# Antibody Fv variants against a head decoration protein

The target is a head decoration protein from Negativicutes: MAELVNAINTFTYDNLIGSTEPAAILHNETIVSGSGKLSRGSVLGKITASGKLTLANSTKTDGSQTGNCILAEDVDATSADVVAPVYVTGTFNREALTFGGTDTAAAHEDALRNLNIYLTSIQ

The starting Fv, numbered sequentially along each chain, is: VH: QVQLVQSGAEVKKPGASVKVSCKASGYNFLLSFMHWVRQAPGQGLEWMGRIIIALVLTKYAPRLQDRVTMTRDTSTSTVYMELSSLRSEDTAVYYCARSLLFNPFDYWGQGTTVTVSS VL: DVVMTQSPLSLPVTLGQPASISCKSSQSLLYNNGENSLHWFQQRPGQSPRRLIYKASWRASGVPDRFSGSGSGTDFTLKISRVEAEDVGVYYCMQSINGKATFGQGTRLEIK

All structures and binding outcomes described here are computed predictions, and none comes from an experiment.

## Tyrosine in place of VH Asn103

The first round puts tyrosine in place of VH Asn103, a CDR-H3 residue that grazes target Tyr13 and Asp14. Predicted binding is about the same, so the starting design remains the parent sequence. The pose shifts and tyrosine finds no lasting partner, suggesting that this side chain contributes little.

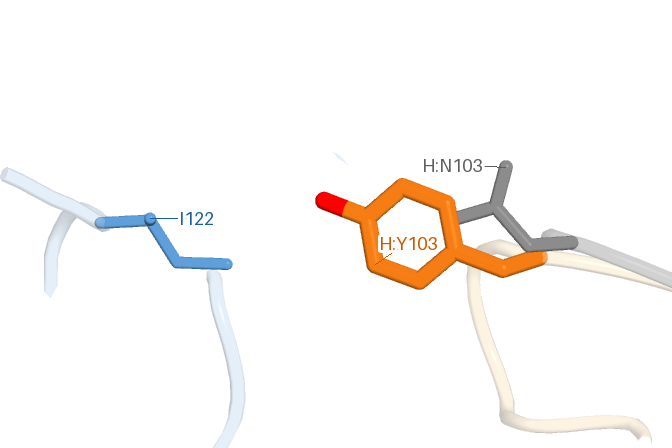
Tyrosine (orange) in place of VH Asn103 (gray) is shown with target Ile122 (blue), the old binder superimposed on the new pose. Dashes in these pictures mark polar contacts in a single prediction; some don't hold up in repeat predictions, and the text doesn't count them.

## Lysine in place of VH Arg50

In CDR-H2, VH Arg50 forms a salt bridge with target Glu73. With lysine there, the Fv is predicted to bind far worse, and arginine stays. No reliable pose emerges. Since both residues are positive, arginine's reach and forked guanidinium group probably matter beyond charge alone.

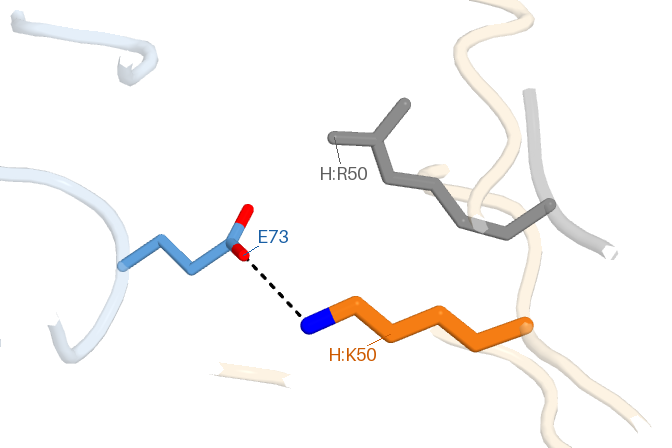
Lysine in place of VH Arg50 is shown with target Glu73.

## Isoleucine in place of VL Asn98

VL Asn98, in CDR-L3, hydrogen-bonds to the target backbone at Asp74 through its main chain and at Asp76 through its side chain, and rests against target Val82. Isoleucine makes predicted binding far worse and is discarded. The complex cannot be modelled with confidence, but a hydrocarbon side chain could not replace the amide's hydrogen bond.

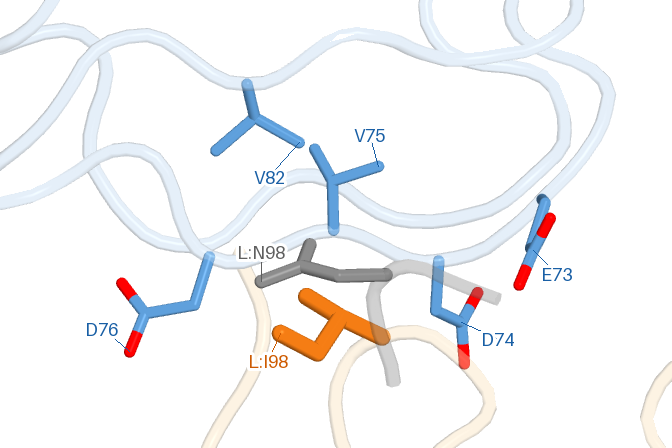
Isoleucine in place of VL Asn98 appears with target Asp74, Asp76 and Val82.

## Serine in place of VL Asn98

This round tries serine at the same position, against target Asp74, Asp76 and Val82. The variant is predicted to bind far worse, so asparagine remains. The pose is again uncertain. Serine is polar but may be too short, suggesting that both length and hydrogen bonding count.

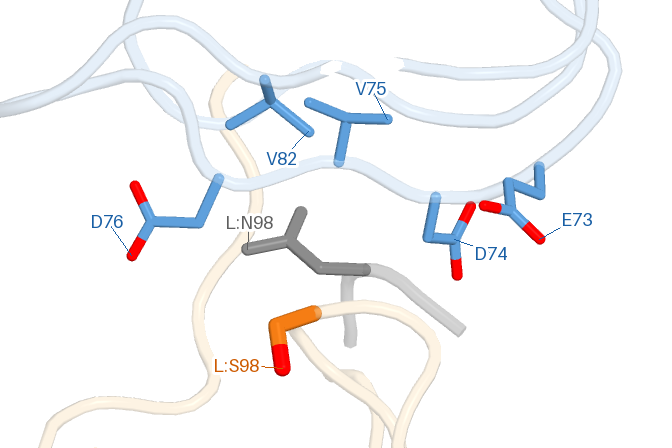
Serine in place of VL Asn98 is overlaid on the earlier pose, with target Asp74, Asp76 and Val82.

## Alanine in place of VL Gly99

Alanine adds a methyl group at VL Gly99, where CDR-L3 brushes target Glu73. The Fv is predicted to bind worse, and glycine is retained. Alanine only skims target Glu73 and Asp74, yet the pose shifts, parting VL Asn98 from target Val82 and VH Leu55 from target His27. The loop may need glycine's small size or flexibility.

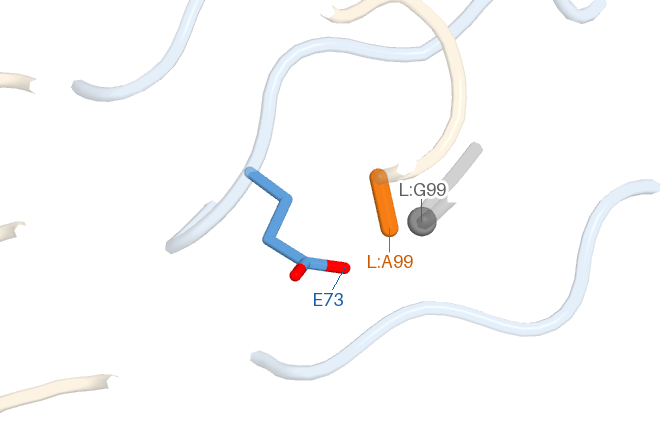
Alanine in place of VL Gly99 is shown with target Glu73.

## Isoleucine in place of VL Tyr31

VL Tyr31, in CDR-L1, lies against target Lys37, Leu38, Ser39, Asp74 and Val75. Isoleucine leaves predicted binding essentially unchanged and is not adopted. It keeps the contacts with Lys37 to Ser39 but loses Asp74 and Val75. Gains in the shifted pose, including VH Phe102 against target Ala96, may compensate.

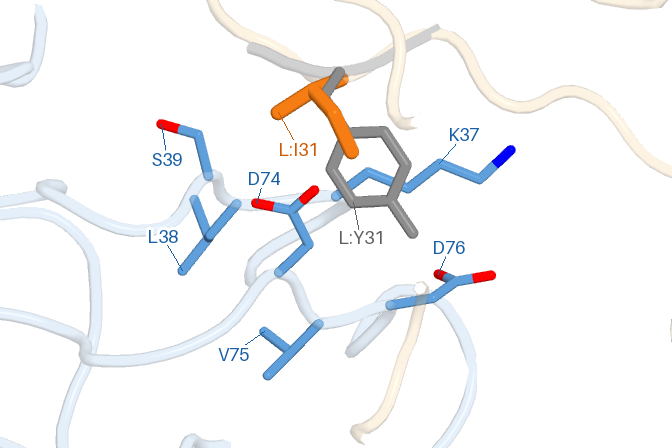
Isoleucine in place of VL Tyr31 appears with target Lys37 to Ser39 and Asp74 to Asp76.

## Lysine in place of VL Gln27

Lysine brings a positive charge to VL Gln27, a CDR-L1 position in faint contact with target Lys37 and Asp76. The variant is predicted to bind about as well as the parent sequence, which stands. The lysine makes no persistent target contact, so the position seems peripheral.

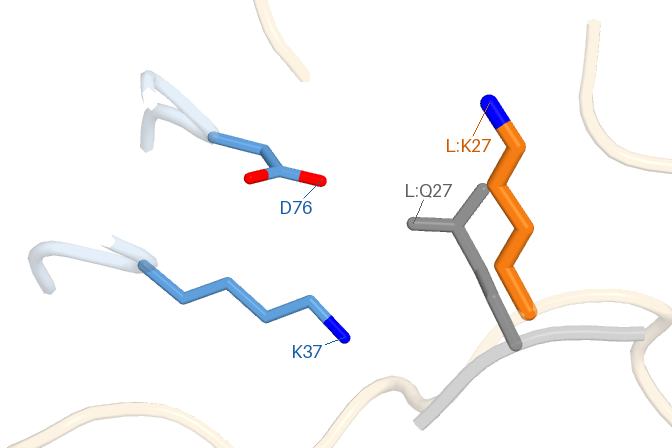
Lysine in place of VL Gln27 is shown with target Lys37 and Asp76.

## Arginine in place of VL Ile97

This mutation puts arginine in place of VL Ile97, which sits in CDR-L3 against target Asp76. Predicted binding is far worse, and isoleucine stays. Without a dependable pose the reason is tentative: arginine may be too long for the site, or be repelled by nearby target Lys37.

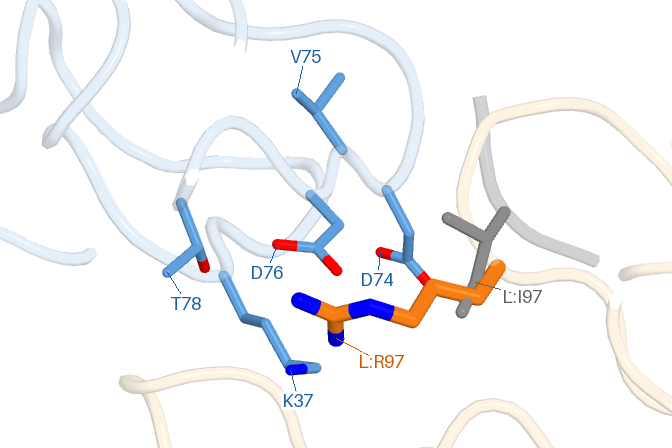
Arginine in place of VL Ile97 is overlaid on the earlier pose, with target Lys37, Asp74 and Asp76.

## Glutamate in place of VL Arg59

Glutamate reverses the charge of VL Arg59, a CDR-L2 residue with no stable hold on the target. The prediction hardly changes, and the parent sequence is kept. Glutamate also stays clear of the target, which probably explains the tolerance.

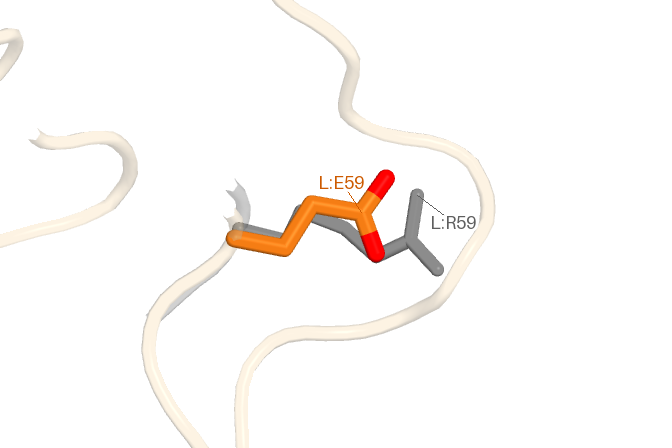
Glutamate in place of VL Arg59 is shown, with no target residue near enough to draw.

## Threonine in place of VH Leu57

VH Leu57, in CDR-H2, leans on target Asn28. With threonine there, the Fv is predicted to bind far better and becomes the parent sequence. Threonine only grazes Asn28, while the pose shifts and VH Leu101 meets target Tyr87. A smaller, polar residue may let the Fv settle more comfortably beside the target's amide, though the contacts do not explain so large a gain.

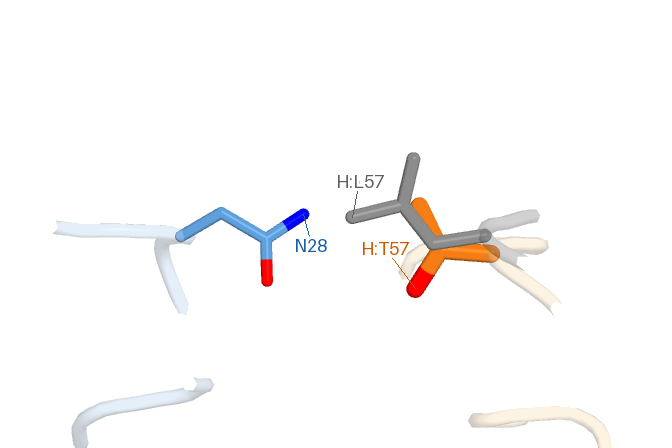
Threonine in place of VH Leu57 is shown with target Asn28.

## Alanine in place of VL Gly99, alongside VH Thr57

In the new parent sequence, VL Gly99 lightly contacts target Glu73 and Asp74. The alanine variant is again predicted to bind worse and is dropped. The light contacts persist but the pose moves, consistent with a loop that accommodates a side chain poorly.

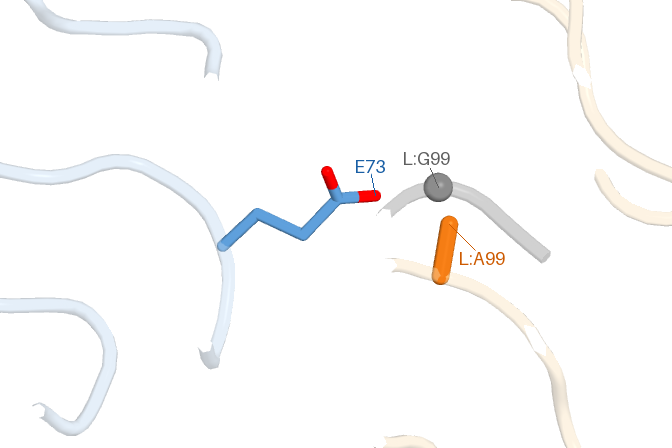
Alanine in place of VL Gly99 appears with target Glu73.

## Phenylalanine in place of VL Tyr31

Phenylalanine removes the hydroxyl from VL Tyr31, which now touches target Lys37, Leu38, Ser39 and Asp74. Predicted binding is better, and the mutation is carried forward. The ring keeps those contacts and adds target Val75, while VL Asn32 settles against target Lys37. The site appears to suit a nonpolar ring, which spans more of it than isoleucine does and has no hydroxyl to accommodate.

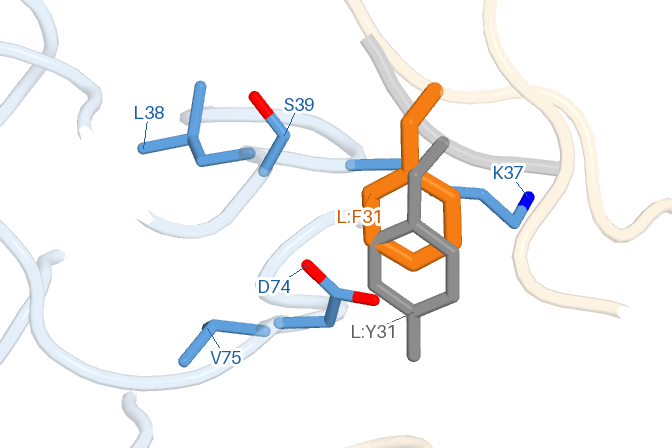
Phenylalanine in place of VL Tyr31 is shown with target Lys37 to Ser39, Asp74 and Val75.

## Tyrosine in place of VH Leu55

VH Leu55, in CDR-H2, rests on target Leu26 and His27. The tyrosine variant is predicted to bind worse, so leucine remains. Tyrosine preserves that packing and adds hydrogen bonds to target Asn28 and the His27 backbone. However, VH Leu101 loses target Tyr87 and VH Phe102 loses target Ala96, and these distant costs may outweigh the local gains.

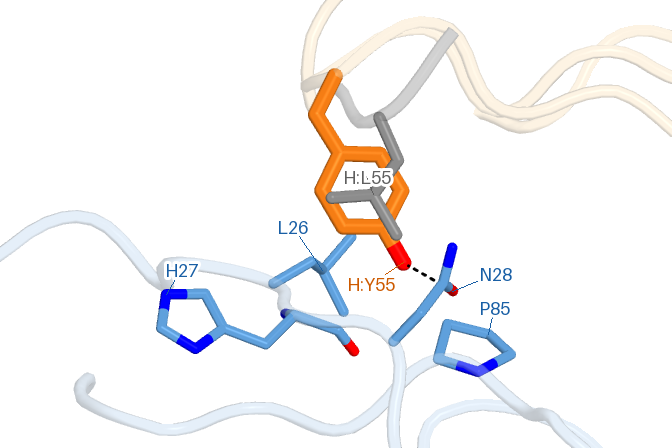
Tyrosine in place of VH Leu55 appears with target Leu26, His27, Asn28 and Pro85.

## Leucine in place of VL Gly99

This round puts leucine in place of VL Gly99, which skims target Glu73 and Asp74. Binding is predicted to be far worse, and glycine stays. Leucine presses against target Glu73 and Pro85, and its backbone hydrogen-bonds to Glu73, but the salt bridge from VH Arg50 disappears. The added bulk probably disrupts that pairing.

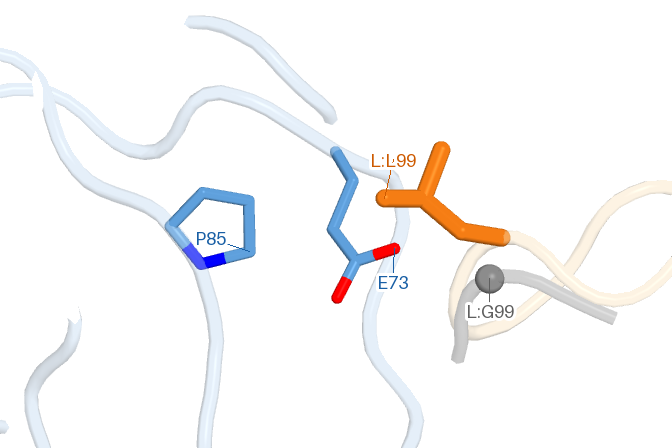
Leucine in place of VL Gly99 is shown with target Glu73 and Pro85.

## Glutamine in place of VH Ala54

VH Ala54, in CDR-H2, only just reaches target Leu26. With glutamine, the Fv is predicted to bind better, and the mutation is kept. Glutamine hydrogen-bonds to the backbone of target Ala24 and Leu26 and lies along Ile25 and Leu26. Its longer, amide-tipped side chain likely satisfies backbone groups that alanine cannot.

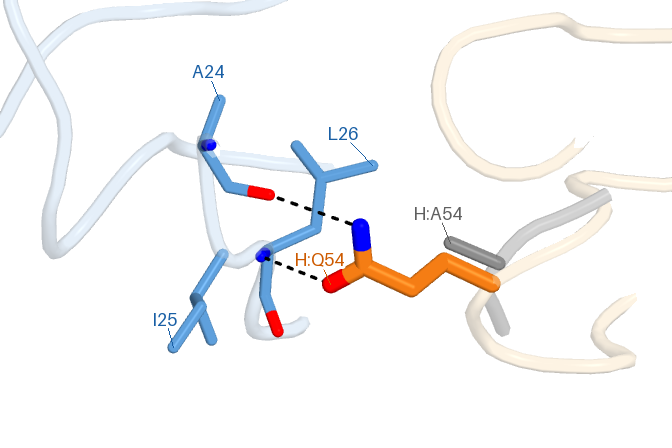
Glutamine in place of VH Ala54 appears with target Ala24, Ile25 and Leu26.

## VH Gln54, VH Thr57 and VL Phe31 together

The best design overall carries these three mutations, has a confidently modelled interface and is predicted to bind far better than the start.

Its sequence is: VH: QVQLVQSGAEVKKPGASVKVSCKASGYNFLLSFMHWVRQAPGQGLEWMGRIIIQLVTTKYAPRLQDRVTMTRDTSTSTVYMELSSLRSEDTAVYYCARSLLFNPFDYWGQGTTVTVSS VL: DVVMTQSPLSLPVTLGQPASISCKSSQSLLFNNGENSLHWFQQRPGQSPRRLIYKASWRASGVPDRFSGSGSGTDFTLKISRVEAEDVGVYYCMQSINGKATFGQGTRLEIK

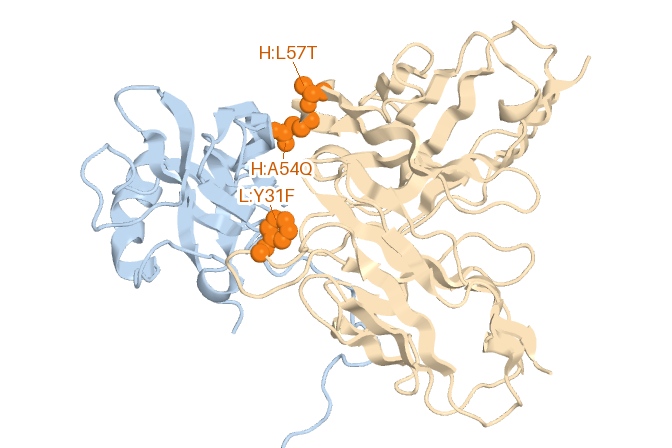
The final complex shows the target in pale blue and the binder in pale orange, with side chains that differ from the start as orange spheres.

The predictions favor precise chemistry around target Glu73 to Asp76: VH Arg50 for the salt bridge, the amide of VL Asn98 for backbone hydrogen bonding, VL Ile97 for packing and VL Gly99 to leave room. Beside target Lys37 to Ser39, they favor the nonpolar ring of VL Phe31. Along target Ala24 to Asn28, they favor the long amide of VH Gln54, aliphatic VH Leu55 and small, polar VH Thr57.

Hydrophobic VH Phe33, Ile52, Leu101 and Phe102 and hydrogen-bonding VL Ser28, Asn32, Asn33 and Ser37 also support the modelled interface, although no round varies them.

The models disfavor lysine at VH 50, tyrosine at VH 55, arginine at VL 97, isoleucine or serine at VL 98, and added bulk at VL 99. Extra local contacts appear to help predicted binding only when the rest of the interface is preserved.